Nanobody design against a putative pre-16S rRNA nuclease

The site on this putative pre-16S rRNA nuclease, from unclassified Candidatus Peregrinibacteria, posed a problem of mixed chemistry. A loop placed acidic and basic side chains beside hydrophobic ones, with nonpolar strand residues and another charged pair nearby. A binder had to cover the greasy surfaces without stranding the polar groups. All structures and binding effects described here, however plausible, were computed and not measured.

Target sequence: MHIQRKERILALDPGSRQTGVAFFDPKVGFAIPLDTLQHSSSEECIRFILQILQERPVERLLVGMPYLPDGSKGEQARKTEQFIQMLQNTLSIPIEAFDERYSSFSTQSDPHAGAACALLSCWLEKEY

Starting nanobody: QVQLVESGGGLVQAGGSLRLSCAASGFTSEILAMAWYRQAPGKEREWVAAITMKRGSTKYADSVKGRFTISRDNAKNTVYLQMNSLKPEDTAVYYCYVLANSDYWGQGTQVTVSA

Predicted structure:
């Protein structure tokens, strides 16, 4: 039942001004918090993500979806959908939304990158 | 000038111990994690243990949990594998892997565990 993971994955915990970033390489075997991006727009955030991808190519991008507790989409979820569409128009790799309600809390040392890492870790447990 | 220097391999009796080292130098990008792999004759290279450099988080293959300990020294960019209670099944070439901006592999060090 242990499935050996083959894909490198970048995970994003998007926010309006800060985006947490985590990374998984199967040769390491678990998710690593990578960075917290400071940005003033989705366009700026995507430029930073492109720079990261040039240095660390991945086969999949995971984006946290901030549903409301009842499962409906609020303003933040709709902004995240628009962000995903911009990513899809820019990138050729698969982009997957993941429900943030099921992820662990972030670490205290880097709560934004830690949240992205928790989301990626949760996804890996379910999907691999 | 990237260099990975592995050391500490050798011949040891079953039940014995060895300590492997992998020193990384010449990296211009941040080292995120280091890992040990091993390959026995006629088998696929298999993952053994990994550690993140900044936080020191570790993970082990089930076959070595409780016997092997991975640790790091960030000042030296060095990772260690303390191997206790060695079994003949642990006989392999042990490879250091470094995750930075790309994949980096060491040349390997032989570990032989005699019955």

Numbering runs sequentially along each chain, not by an antibody scheme. The starting nanobody met the target loop from D25 to F30 with both CDR and framework residues, and also reached target F23, I32, L34, E55 and R56. Every substitution was made in the binder, on the running best.

Candidate 1. Four substitutions came together: L to S at position 32, S to G at 57, T to S at 58 and Y to E at 97. Binder L32 had rested against target L34 and R56, S57 against target F30 and Y97 against target K27, while T58 only grazed F30. Set against the running best, the variant was predicted to bind far worse. No reliable complex emerged. Stripping several packing surfaces at once was a plausible cause, but no single change could be blamed.

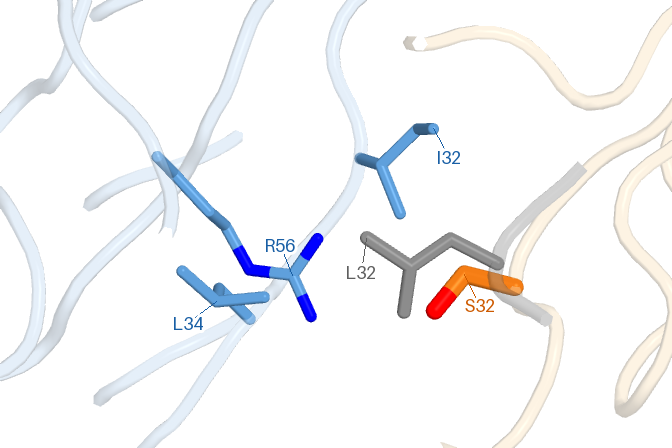
L to S at position 32, overlaid on the earlier pose near target I32, L34 and R56, with the old side chain gray, the new one orange and target residues blue. Throughout, dashed lines are the polar contacts of just the one model drawn; only those that persist from model to model count as bonds in the text.

Candidate 2. The substitutions were S to T at position 57, Y to G at 97, L to F at 99 and D to R at 103. Binder S57 had touched target F30, Y97 target K27, and L99 target F23, D25 and V28. Binder D103 had formed a salt bridge with K27, close to the like-charged D25. The predicted outcome was a large loss, with no dependable pose. Removing the tyrosine ring and reversing a charge might both have hurt around K27, though the effects were inseparable.

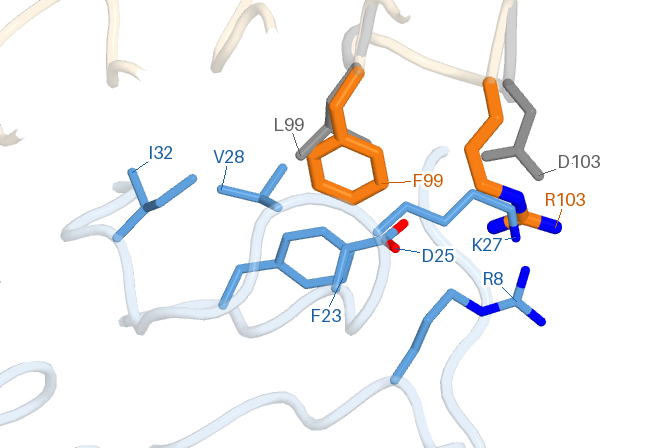
D to R at position 103 and L to F at 99, overlaid on the earlier pose near target F23, D25, K27 and V28.

Candidate 3. L to F at position 99 was tried alone, replacing the CDR3 leucine that lay against target F23, D25 and V28. Computed binding strength seemed far lower than for the running best. The complex became uncertain, suggesting that a rigid ring did not fit here. This substitution could have sufficed to sink the previous candidate.

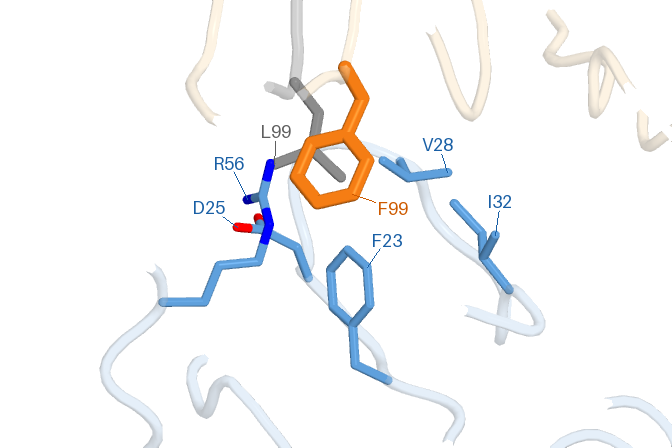
L to F at position 99, with target F23, D25 and V28.

Candidate 4. A to S at position 33 altered a CDR1 methyl group that touched target V28. Compared with the running best, predicted binding was greatly inferior, and the binder found no convincing placement. The added hydroxyl probably brought unwanted bulk or polarity into a close nonpolar contact.

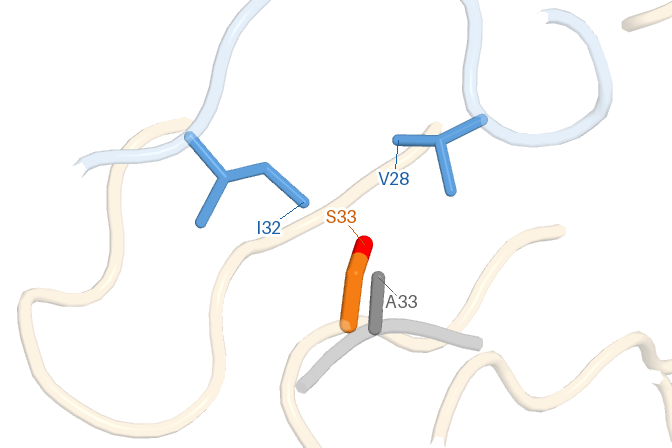
A to S at position 33, with target V28 and I32.

Candidate 5. A to S at position 100 changed a CDR3 residue whose backbone hydrogen-bonded to target R56. The modelled outcome was a wash, and the running best stood. Serine kept the bond, as suited a main-chain interaction, and binder A50 picked up a contact with target F30 to no evident benefit.

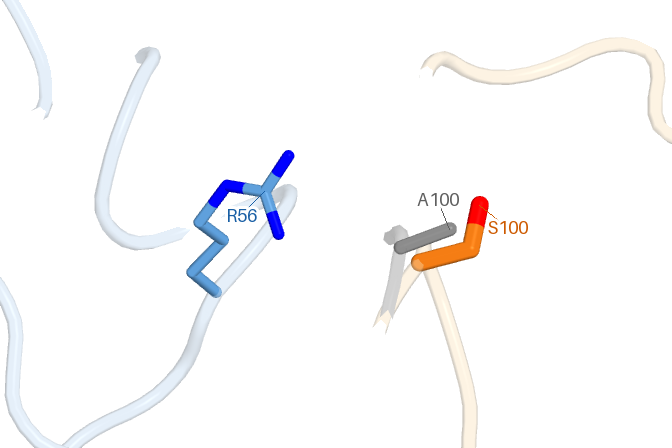
A to S at position 100, with target R56.

Candidate 6. L to F at position 32 replaced the CDR1 leucine lying on target L34 and R56. Predicted binding strength fell far below that of the running best. With no trustworthy pose, the reason could only be inferred: phenylalanine stayed hydrophobic, but its flat ring may not have matched a surface that suited branched leucine.

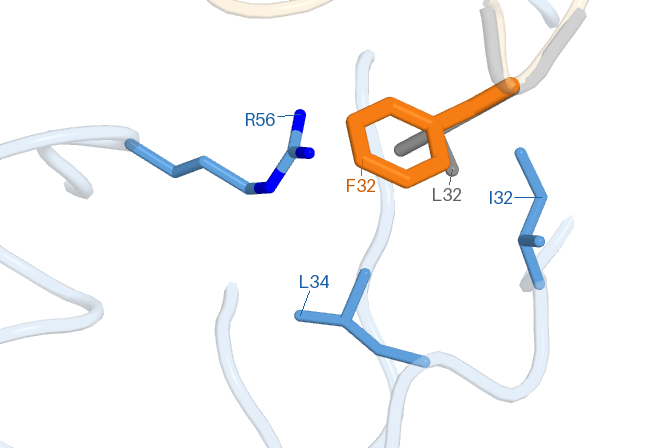
L to F at position 32, overlaid on the earlier pose near target I32, L34 and R56.

Candidate 7. T to S at position 52 removed a methyl group from a CDR2 residue touching target F30 and I32. Set against the running best, the variant was predicted to bind better, and it was carried forward. Serine kept only the F30 contact, but binder L32 now reached target I32 and binder R55 reached target P33. Binder D103 stopped packing against target K27. The smaller side chain may have let the loops settle closer to the target strand.

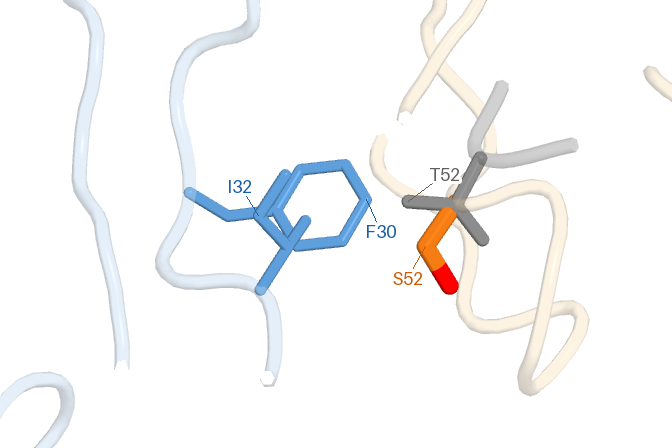
T to S at position 52, with target F30 and I32.

Candidate 8. A to I at position 33 put a branched hydrophobic side chain where alanine had met target V28. The computed outcome was a heavy loss, without a credible complex. Since polar serine and nonpolar isoleucine had both fared badly, lack of room was the simplest shared explanation.

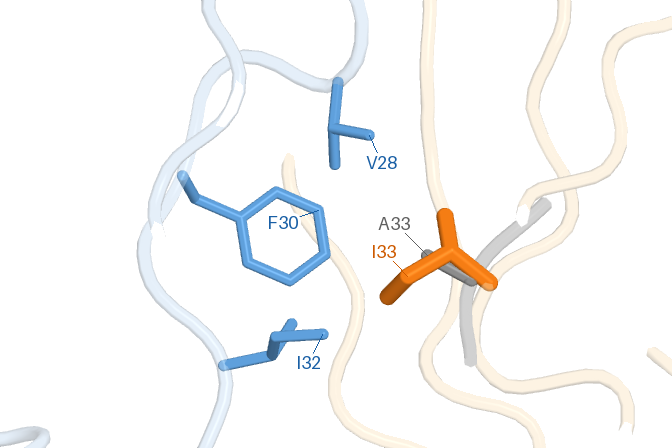
A to I at position 33, with target V28, F30 and I32.

Candidate 9. A to W at position 50 enlarged a CDR2 residue that by now touched both target V28 and F30. Modelled binding seemed much weaker than for the running best, and no pose was well supported. The indole probably occupied space needed by the target loop.

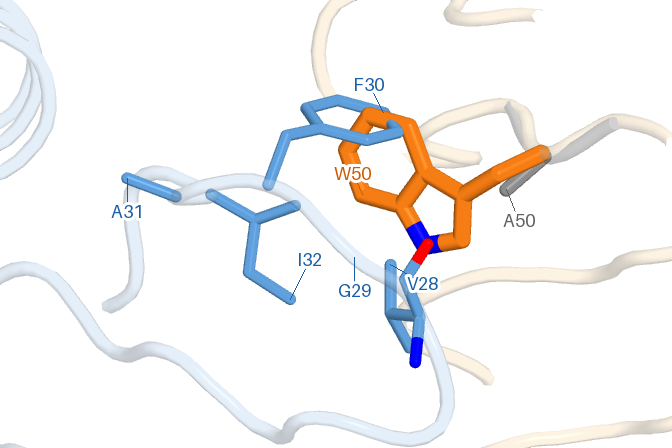
A to W at position 50, overlaid on the earlier pose near target V28, G29 and F30.

Candidate 10. R to N at position 55 shortened and neutralized a CDR2 side chain resting on target P33. Its predicted binding was superior to that of the running best, which it replaced. Asparagine kept the proline contact, and neighboring binder K54 gained one too. Proline offered arginine no charge partner, so a shorter residue may have served as well while giving the lysine room.

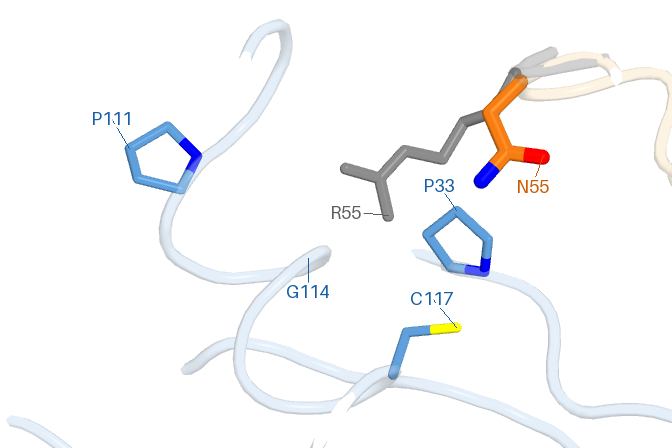
R to N at position 55, with target P33, P111, G114 and C117.

Candidate 11. This combined S to G at position 29, G to D at 56, L to N at 99 and S to P at 102. Only binder L99 had held steady contacts, at this stage with target F23 and V28. The predicted outcome was a gain, and all four substitutions were carried forward. Binder N99 still touched V28 and hydrogen-bonded to target D25, while the other three made no lasting contact. Binder L32 reached target F23, S52 regained target I32, and N101 bonded to the backbone of target E55. The bond from binder A100 to target R56 disappeared, as did the salt bridge from binder D103 to target K27. A compact amide plausibly suited the boundary between valine and aspartate, but the glycine and proline could also have reshaped their loops, so the credit remained shared.

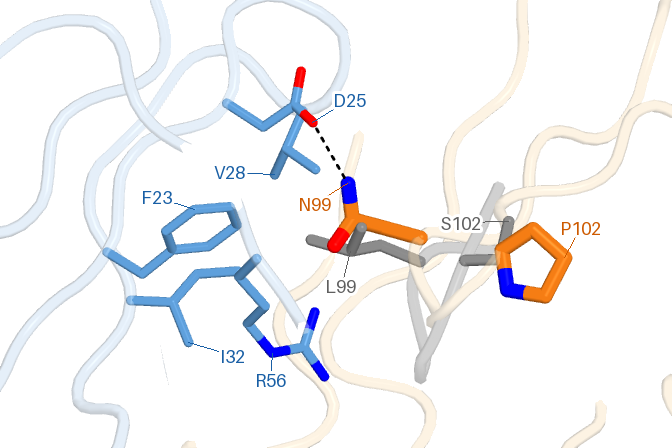
L to N at position 99 and S to P at 102, with target F23, D25, V28 and R56.

Candidate 12. N to D at position 55 placed a negative charge on the residue touching target P33. Computed binding strength seemed level with the running best, so asparagine stayed. Aspartate made the same contact, suggesting that a short side chain mattered more than the choice of amide or acid.

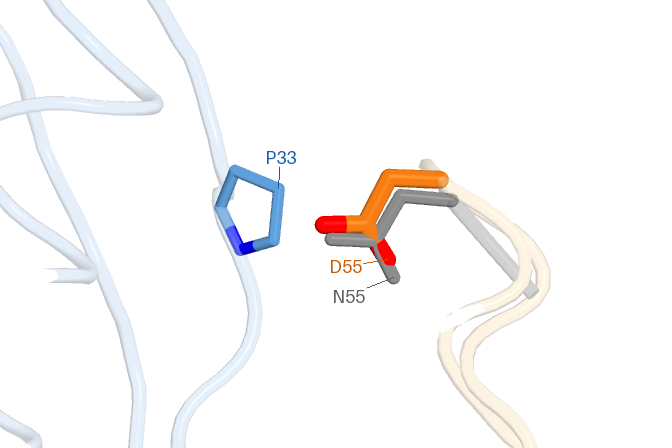
N to D at position 55, with target P33.

Candidate 13. A to W at position 33 replaced the alanine against target V28 with the largest side chain. Beside the running best, its predicted binding was far inferior, and no reliable arrangement appeared. This agreed with the inference that the position had no space beyond a methyl group.

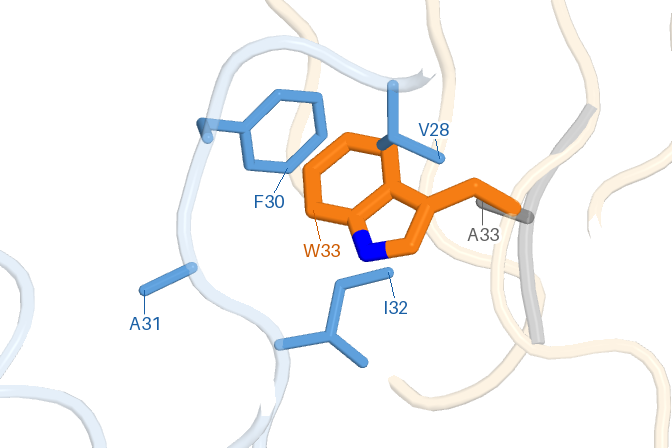
A to W at position 33, overlaid on the earlier pose near target V28, F30 and I32.

Candidate 14. S to T at position 57 added a methyl group to a CDR2 residue lying on target F30. The modelled outcome was neither gain nor loss, and serine was retained. Threonine still touched F30, although binder S52 lost target I32. That tolerance made it an unlikely culprit in candidate 2, albeit on a different background.

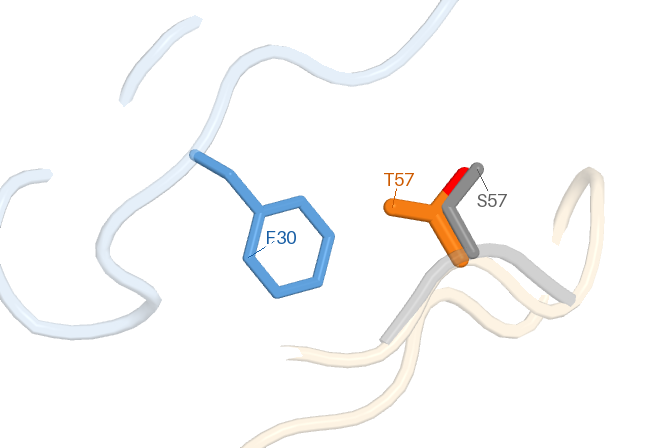
S to T at position 57, with target F30.

Candidate 15. Y to D at position 97 exchanged the ring lying against target K27 for a short acid. Predicted binding strength seemed far lower than for the running best, with no dependable complex. A possible charge pair apparently could not replace aromatic packing along the lysine, and nearby target D25 may have repelled the acid. Both earlier candidates lacking this tyrosine had also fared badly, though alongside other changes.

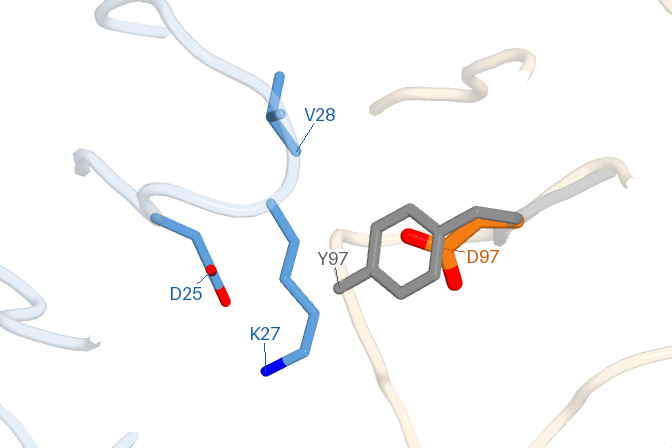
Y to D at position 97, overlaid on the earlier pose near target D25, K27 and V28.

Candidate 16. S to E at position 57 put a longer, charged side chain where serine had touched target F30. Its computed binding was indistinguishable from that of the running best, which stayed unchanged. Glutamate kept the F30 contact, and binder S52 again lost target I32. The position probably had enough access to solvent to accommodate varied side chains.

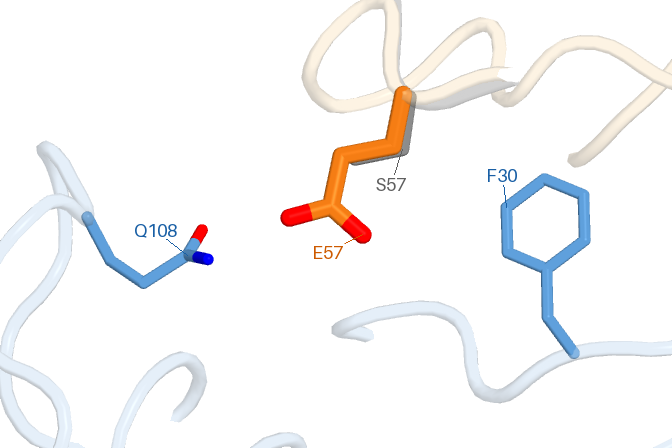
S to E at position 57, with target F30 and Q108.

Candidate 17. The substitutions were A to E at position 35, I to F at 51, K to I at 59 and N to R at 101. Binder A35 had just brushed target K27, and I51 target F30. Binder K59 had lain on F30 and hydrogen-bonded to the backbone of target G29, while N101 had touched target E55 and bonded to its backbone. The predicted outcome was a large loss, leaving no credible pose. Disrupted backbone bonds or crowding by the larger residues could have been responsible, but neither was isolated.

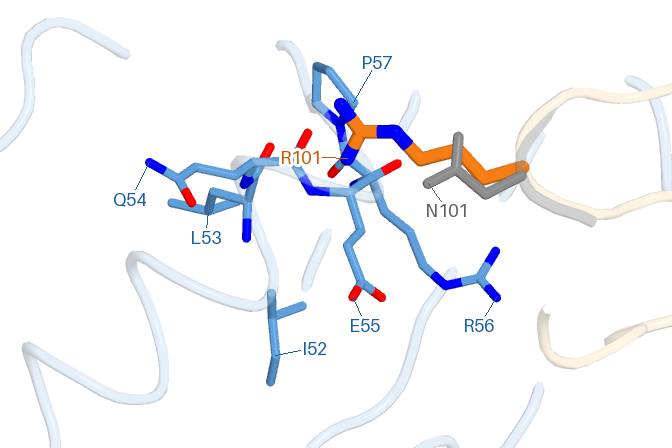
N to R at position 101, overlaid on the earlier pose near target Q54, E55 and R56.

The best design overall was candidate 11, with a confidently modelled interface and far better predicted binding than the start. It carried G29, S52, N55, D56, N99 and P102.

Final nanobody: QVQLVESGGGLVQAGGSLRLSCAASGFTGEILAMAWYRQAPGKEREWVAAISMKNDSTKYADSVKGRFTISRDNAKNTVYLQMNSLKPEDTAVYYCYVNANPDYWGQGTQVTVSA

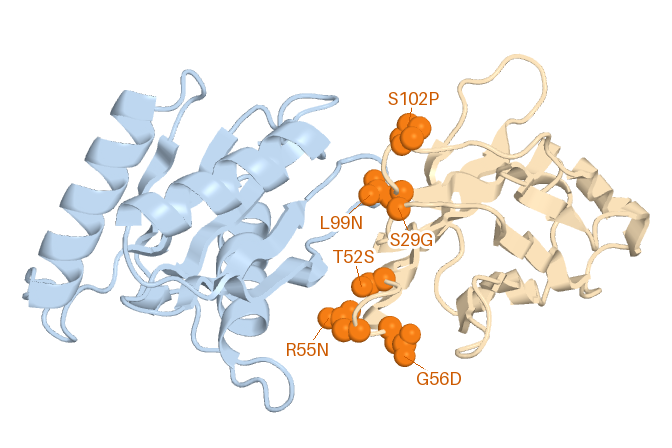
The whole final complex, with the target pale blue, the binder pale orange and side chains differing from the start as orange spheres.

The predictions favored a binder that made room for the target loop and engaged its backbone. Alanines at binder positions 33 and 50 accommodated target V28, and aromatic Y37, Y97 and W105 lay against target K27. Binder Y37, W47 and K59 hydrogen-bonded to the backbone of target K27, V28 and G29, respectively, although none was tested alone.

Along the target strands, the models favored leucine at binder position 32 against F23, L34 and R56, serine at 52 against F30 and I32, and a short polar residue at 55 on P33. Binder K54 lay across target I32, P33 and L34 and bonded to the L34 backbone. Asparagines at binder positions 99 and 101 supplied hydrogen bonds to target D25 and the E55 backbone, though their separate contributions were unknown. Binder positions 57 and 100 tolerated the single substitutions tried.

The predictions argued against anything larger than alanine at binder position 33, tryptophan at 50, phenylalanine at 32 or 99, and trading the tyrosine at 97 for an acid. Overall, they favored close fit and well-placed hydrogen bonds over added bulk.